# Minibinder variants against a Bacteroidia HPt domain-containing protein

The target is an HPt domain-containing protein from Bacteroidia.

Target sequence: MEKENYPLDLGYLDDVAGGDIEFKKELVKIFLQQVPVFIENMKKFQVEKDLENLAKEAHTAKSSVLIFGMEETGANLKKIQLLAEENQTQQIPMLLEKSIRDMEEIILPLQHFMES

Starting binder sequence: SLMKELIDLILNNKKVIGDLAANGMANALSIAYKSGFPANLIFVLLAAKSRTQKLKAKRPHEVYDMVLKKIDETIEELRQ

Predicted structure:
């Protein structure tokens, strides 16, 4: 059995798709297209100190990762959103680095799922 | 709303779409709609569009054109 590098749980996605494996694959495809954009945009907004857009992007990324069962990542993205909305930026770099790492780590497992 | 019209269109045409595909798309759209987050809804709408396009390619039918049109209208409304 292959060891997991990041816990991938597609059970909620199965429930969302109602057991339609082809629809599940469409959801995964769209997510894989979105992840690089989330990462690039949040990095850019952090560097630019654009807290309004950082909060919006973190909120959107949170909603997407939760569909894929990434609960800890979703919680961290929510913290980024709230901290950015409150102009409390001290913890944001650490939370963003962890969130990006989580999202980067899910890419390959999801790509392997798409090939199965 | 356009979303409720879309969900009803899908569910009323299971004979054409197929129970599995219709129920899957309607369930996902309903969950996303109840969440209240437009980005979630656009994400699911794009996946439903792609799923419907593939179904249409296998077996063309006017129902799919109606579904695709309603999806596009709903996305456009959410982006405004």
């Amino acid at each position: 059995m292959e060891k997991e590098n990041y816990p991938l749980d597609l059970g909620y996605l199965d429930d969302v798709a109602g057991g339609d494996i082809e629809f599940k694959k469409e959801l995964v495809k769209i997510f894989l297209q979105q992840v690089p954009v989330f990462i690039e945009n949040m990095k850019k907004f952090q560097v630019e100190k654009d807290l309004e857009n950082l909060a919006k992007e973190a909120h959107t990324a949170k909603s997407s990762v939760l569909i894929f069962g990434m609960e800890e990542t979703g919680a961290n993205l929510k913290k980024i959103q709230l901290l950015a909305e409150e102009n409390q930026t001290q913890q944001i770099p650490m939370l963003l680095e962890k969130s990006i790492r989580d999202m980067e780590e899910i890419i390959l497992p999801l790509q392997h799922f798409m090939e199965s | 709303s356009l979303m409720k019209e879309l969900i009803d269109l899908i569910l009323n045409n299971k004979k054409v779409i197929g129970d599995l595909a219709a129920n899957g798309m309607a369930n996902a759209l309903s969950i996303a709609y109840k969440s209240g987050f437009p980005a979630n809804l656009i994400f699911v709408l794009l996946a439903a569009k792609s799923r419907t396009q593939k179904l249409k390619a296998k077996r063309p039918h006017e129902v799919y054109d109606m579904v695709l049109k309603k999806i596009d209208e709903t996305i456009e409304e959410l982006r405004q």

All structures and binding outcomes here are computed, and none has been tested experimentally.

## Round 1: alanine 21 to serine

Binder Ala21, in helix 2, only grazes target Asp20. Predicted binding with serine seems level with the starting design, which remains the running best. Ser21 also just brushes Asp20, so its hydroxyl probably adds little.

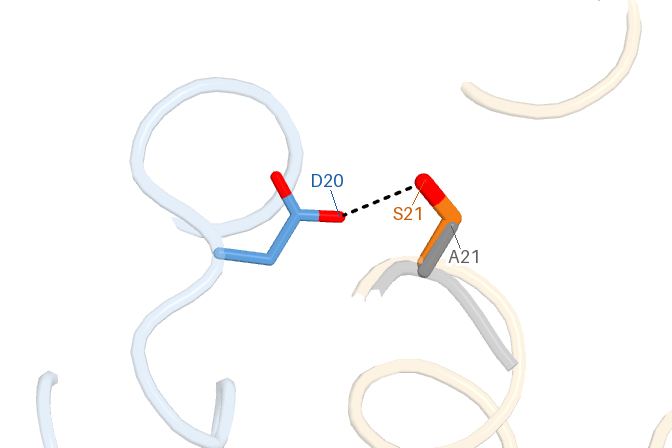
Alanine 21 to serine beside target Asp20, with the old side chain gray, the new one orange and target residues blue. These views use one predicted model apiece and draw its polar contacts as dashes; the text follows the consensus of the predictions, so the two can differ.

## Round 2: glycine 24 to isoleucine

Binder Gly24, in helix 2, lightly contacts target Val16, Ala17, Gly18 and Phe23. One would expect the isoleucine variant to bind far more weakly than the running best. Ile24 packs against target Asp20 and Phe23, but binder Asn27 loses its hydrogen bonds to the target backbone. The branched side chain may wedge the surfaces apart.

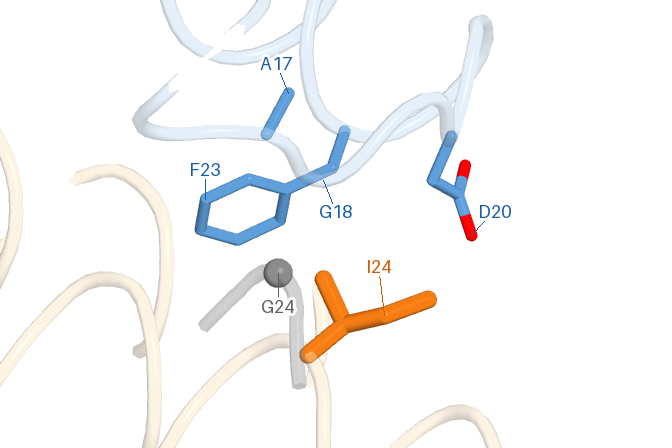
Glycine 24 to isoleucine, with target Ala17, Gly18, Asp20 and Phe23.

## Round 3: asparagine 27 to phenylalanine

Binder Asn27, in helix 2, hydrogen-bonds to the backbone of target Asp15 and Val16. The replacement is predicted to hurt binding severely. Phe27 cannot be placed reliably, so its contacts are unknown, but its ring's inability to form those bonds is a plausible cause.

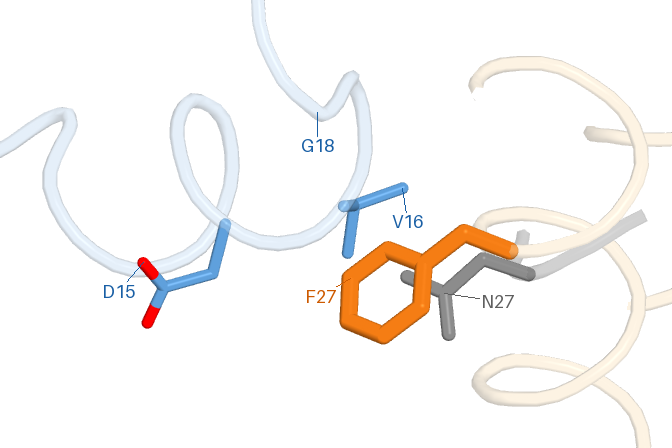
Asparagine 27 to phenylalanine, with target Asp15, Val16 and Gly18.

## Round 4: arginine 51 to tyrosine

Binder Arg51, in helix 3, forms a salt bridge with target Asp20 and rests against Glu22, Phe23 and Glu26. The tyrosine variant is predicted to gain affinity and becomes the running best. Tyr51 hydrogen-bonds to Asp20 and packs against all four residues. Its ring may fit this patch better in the current design, while its hydroxyl preserves a polar link.

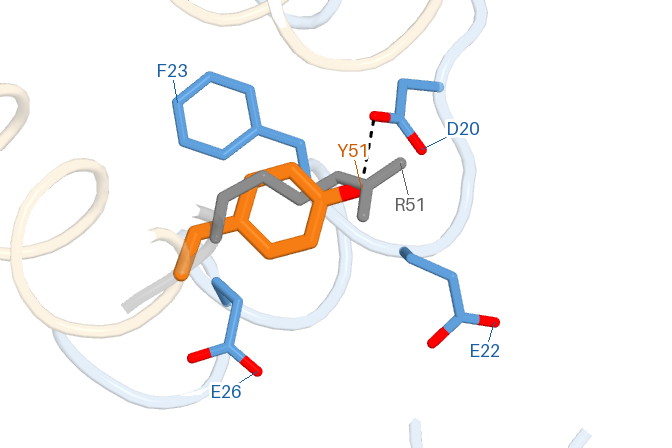
Arginine 51 to tyrosine, with target Asp20, Glu22, Phe23 and Glu26.

## Round 5: glycine 24 to serine

Binder Gly24 now skims target Val16, Ala17 and Phe23. Modelled binding with serine seems level with the running best, so glycine stays. Ser24 meets target Asp20 and hydrogen-bonds to the backbone of Ala17 and Gly18, while binder Ala28 loses its backbone bond to target Val16. These effects may cancel.

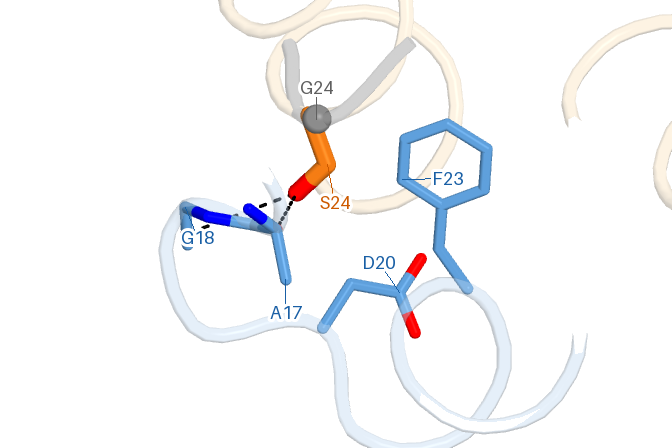
Glycine 24 to serine, with target Ala17, Gly18, Asp20 and Phe23.

## Round 6: methionine 25 to tryptophan

Binder Met25, in helix 2, lies against target Phe23. One would expect much weaker binding with tryptophan. Trp25 still touches Phe23, but the binder loses hydrogen bonds from Asn27 and Ala28 to target Val16, and from Ser50 to target Lys29. The rigid indole probably shifts the binder where flexible methionine can adapt.

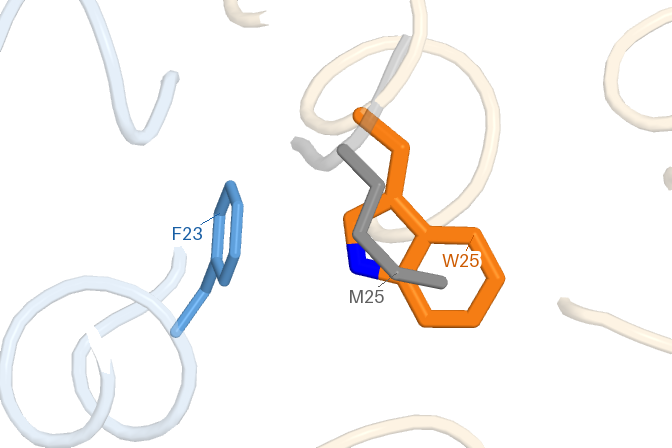
Methionine 25 to tryptophan, with target Phe23.

## Round 7: glycine 24 to isoleucine, alongside Tyr51

This replacement recurs in the Tyr51 binder, where Gly24 grazes target Val16, Ala17 and Phe23. It hurts computed binding badly. Ile24 again meets target Asp20 and Phe23, while binder Leu20, Met25 and Asn27 each lose a contact, which suggests crowding.

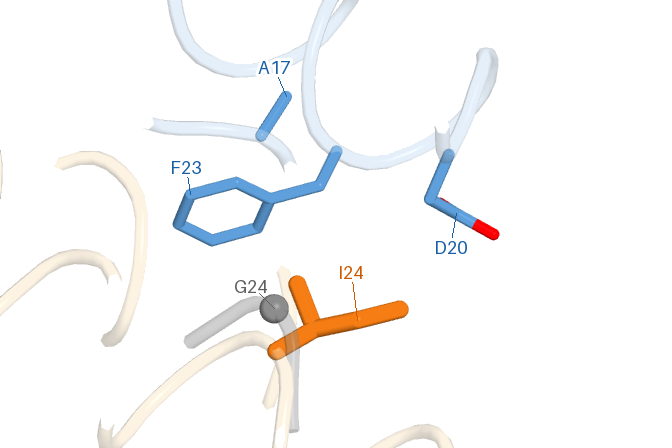
Glycine 24 to isoleucine, with target Ala17, Asp20 and Phe23.

## Round 8: alanine 28 to glycine

Binder Ala28, in helix 2, touches target Val16 and Phe23 and shares a backbone hydrogen bond with Val16. The glycine variant is expected to gain affinity and is carried forward with Tyr51. Gly28 keeps only the backbone bond, while binder Ile31 gains contact with target Asp15. Removing the methyl group may let the helix settle closer.

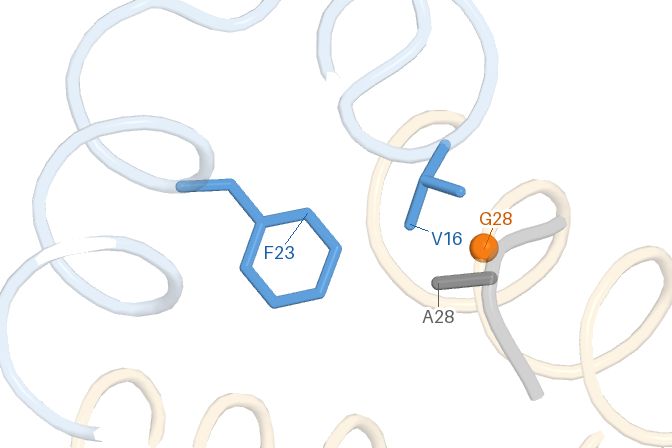
Alanine 28 to glycine, with target Val16 and Phe23.

## Round 9: tyrosine 51 to isoleucine

Binder Tyr51 hydrogen-bonds to target Asp20 and lies against it, Glu22, Phe23 and Glu26. Predicted binding strength with isoleucine is far below that of the running best. Ile51 keeps the other three contacts but loses Asp20, probably because it is short and has no polar tip.

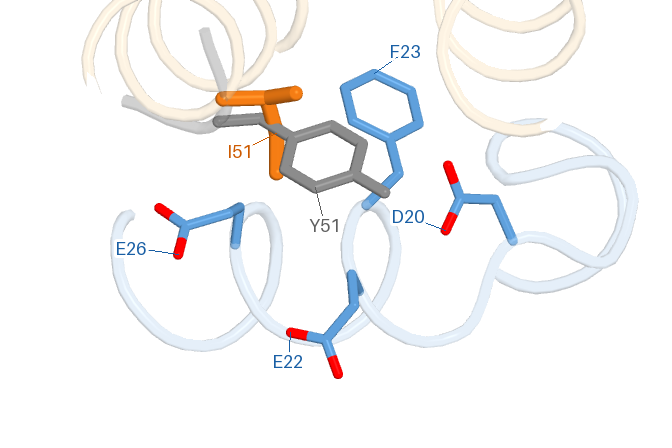
Tyrosine 51 to isoleucine, with target Asp20, Glu22, Phe23 and Glu26.

## Round 10: asparagine 27 to tyrosine

Binder Asn27 now hydrogen-bonds to the target backbone at Asp15 alone. One would expect the tyrosine variant to bind more weakly than the running best. Tyr27 leans on Asp15 without that bond. As with phenylalanine, a ring seems a poor substitute for the compact amide.

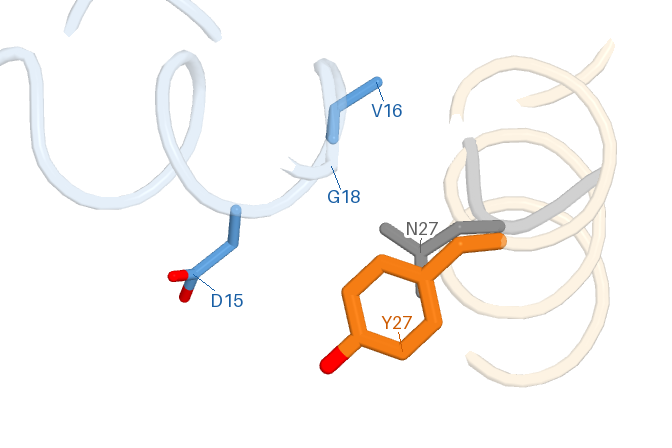
Asparagine 27 to tyrosine, with target Asp15, Val16 and Gly18.

## Round 11: alanine 47 to serine

Binder Ala47, in helix 3, sits against target Glu26 and Leu27. The replacement is neutral for predicted binding, and alanine stays. Ser47 retains the Leu27 contact but makes no hydrogen bond to the target. Its small size probably makes it tolerable.

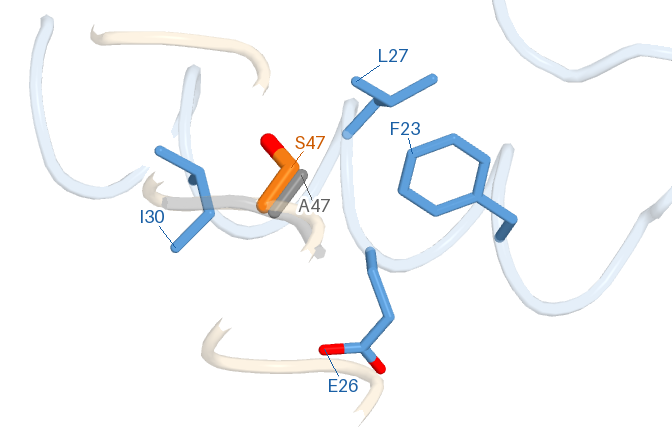
Alanine 47 to serine, with target Phe23, Glu26, Leu27 and Ile30.

## Round 12: phenylalanine 43 to arginine

Binder Phe43, in helix 3, nestles among target Leu27, Ile30, Phe31, Ile67 and Phe68. The arginine variant is predicted to lose much of its affinity. Arg43 instead touches target Gln34 and Ser64 and hydrogen-bonds to Ser63. Its charge likely favors these polar neighbors, leaving the hydrophobic pocket unfilled.

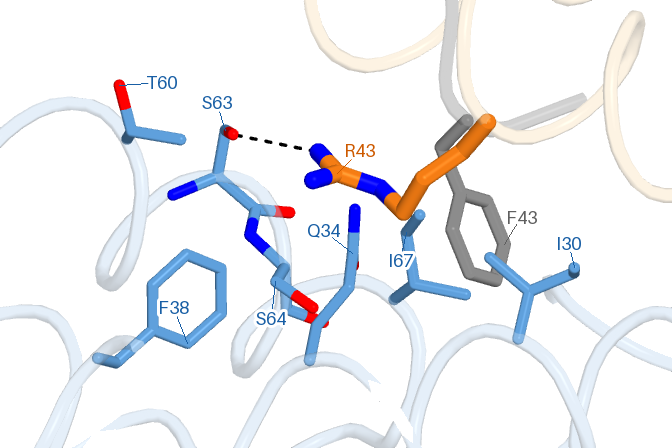
Phenylalanine 43 to arginine, with target residues including Ile30, Gln34, Ser63, Ser64 and Ile67.

## Round 13: phenylalanine 37 to aspartate

Binder Phe37, in a loop, touches target His59 in the starting design but has no steady partner in the running best. Modelled binding strength seems higher with aspartate, which is kept alongside Gly28 and Tyr51. Asp37 hydrogen-bonds to target Ser63, and binder Asn40 gains a hydrogen bond to target Tyr12. These links probably help secure this end of the interface.

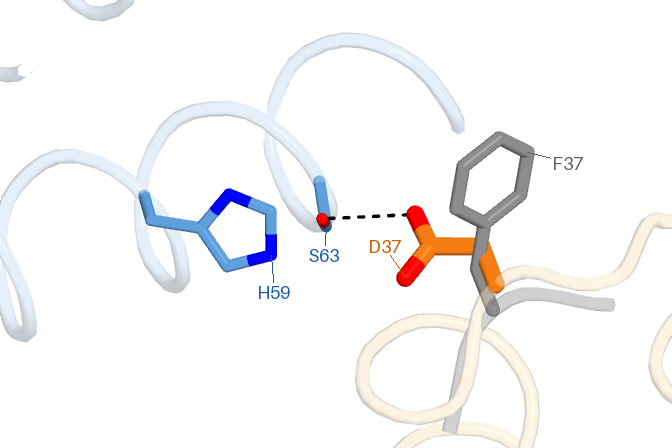
Phenylalanine 37 to aspartate, with target His59 and Ser63.

## Round 14: leucine 20 to histidine

Binder Leu20, in helix 2, rests against target Asp20. One would expect the histidine variant to bind about as tightly as the running best, which is unchanged. His20 only brushes target Gly19 and Asp20, suggesting that the leucine contact contributes little.

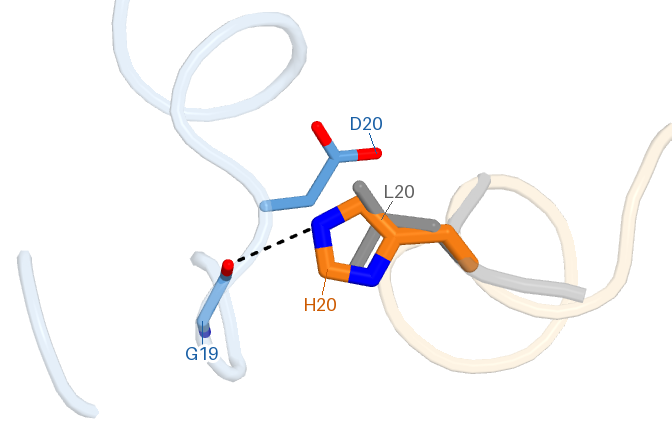
Leucine 20 to histidine, with target Gly19 and Asp20.

## Round 15: leucine 20 to tyrosine

Binder Leu20, still against target Asp20, now becomes tyrosine. The replacement is computed to be neutral for binding, so leucine stays. Tyr20 makes only glancing contact with Asp20, consistent with a permissive position at the interface's edge.

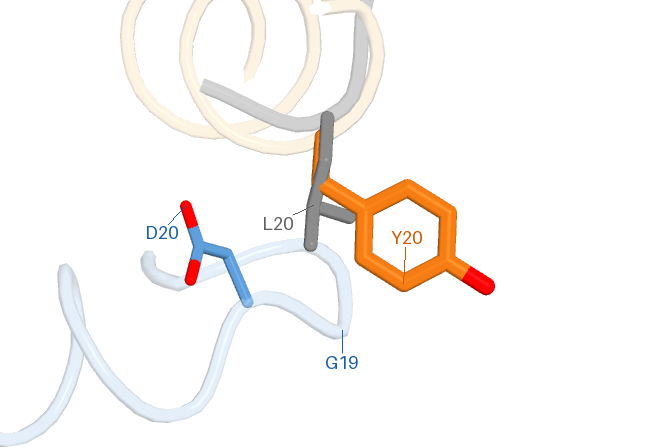
Leucine 20 to tyrosine, with target Gly19 and Asp20.

## Round 16: tyrosine 51 to arginine

Binder Tyr51, bonded to target Asp20 and touching Glu22, Phe23 and Glu26, reverts to arginine. The variant is predicted to keep roughly the affinity of the running best, and tyrosine stays. Arg51 restores the Asp20 salt bridge and touches the other three residues. The contacts do not explain why tyrosine's advantage from round 4 disappears in this later design.

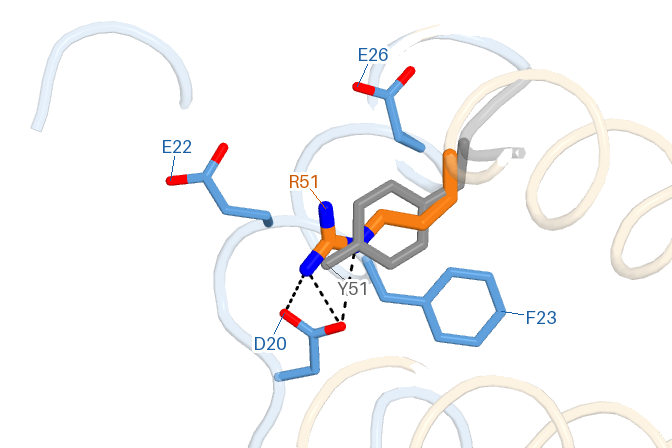
Tyrosine 51 to arginine, with target Asp20, Glu22, Phe23 and Glu26.

## Round 17: tyrosine 51 to glutamate

Binder Tyr51 lies across the same largely acidic patch, hydrogen-bonded to target Asp20. Predicted binding strength with glutamate seems lower than for the running best. Glu51 packs only against target Phe23 and brings negative charge near Asp20, probably turning an attraction into repulsion.

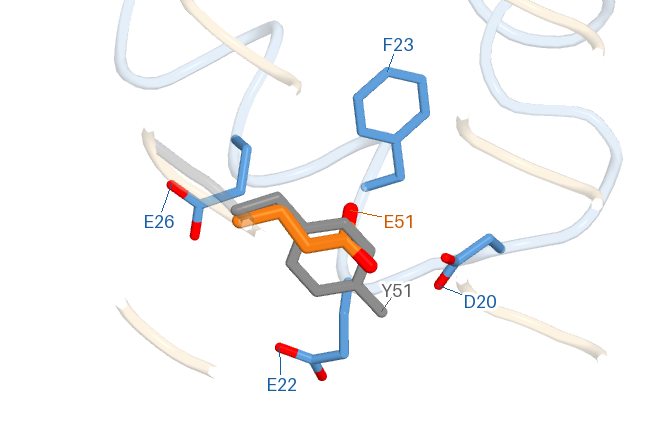
Tyrosine 51 to glutamate, with target Asp20, Glu22, Phe23 and Glu26.

## Round 18: lysine 54 to glutamate

Binder Lys54, in helix 3, forms a salt bridge with target Glu26. One would expect the glutamate variant to bind about as tightly as the running best, so lysine stays. Glu54 sits near the like charge of target Glu26 but pairs with target Lys29, which may compensate.

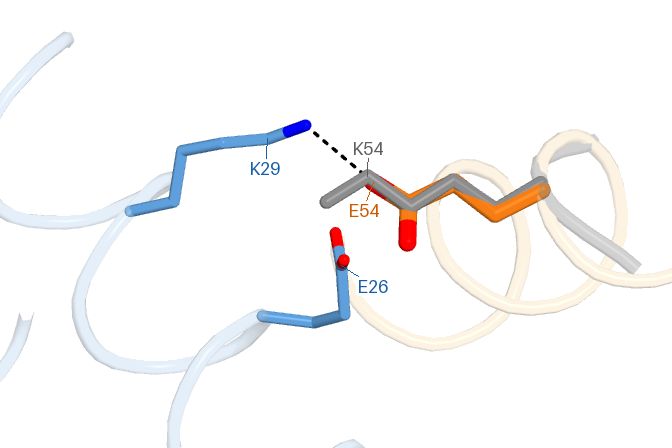
Lysine 54 to glutamate, with target Glu26 and Lys29.

## The overall best design

The top-ranked variant combines alanine 28 to glycine, phenylalanine 37 to aspartate and arginine 51 to tyrosine. Its predicted binding is far better than the starting design's, and its interface is modelled with confidence.

Final binder sequence: SLMKELIDLILNNKKVIGDLAANGMANGLSIAYKSGDPANLIFVLLAAKSYTQKLKAKRPHEVYDMVLKKIDETIEELRQ

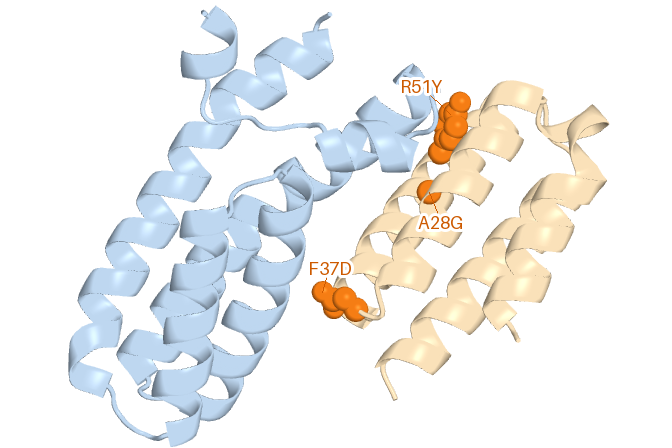
The final complex, with the target pale blue, the binder pale orange and side chains that differ from the start as orange spheres.

## What this target wants from a binder

On binder helix 3, the predictions favor a hydrophobic ring at position 43, where phenylalanine fills the pocket formed by target Leu27, Ile30, Phe31, Ile67 and Phe68. At position 51 they favor a long hydrogen-bond donor, tyrosine or arginine, that lies across target Phe23 and reaches Asp20.

On binder helix 2, they favor a close fit to the target: glycine or serine at 24, flexible methionine at 25, asparagine at 27 to bond with the target backbone, and glycine at 28. In the binder's loop, they favor aspartate at 37 as a partner for target Ser63.

Binder positions 20, 21, 47 and 54 tolerate the replacements tried. The predictions argue against bulk at 24, large rings at 25 or 27, arginine at 43, and a short nonpolar or an acidic side chain at 51.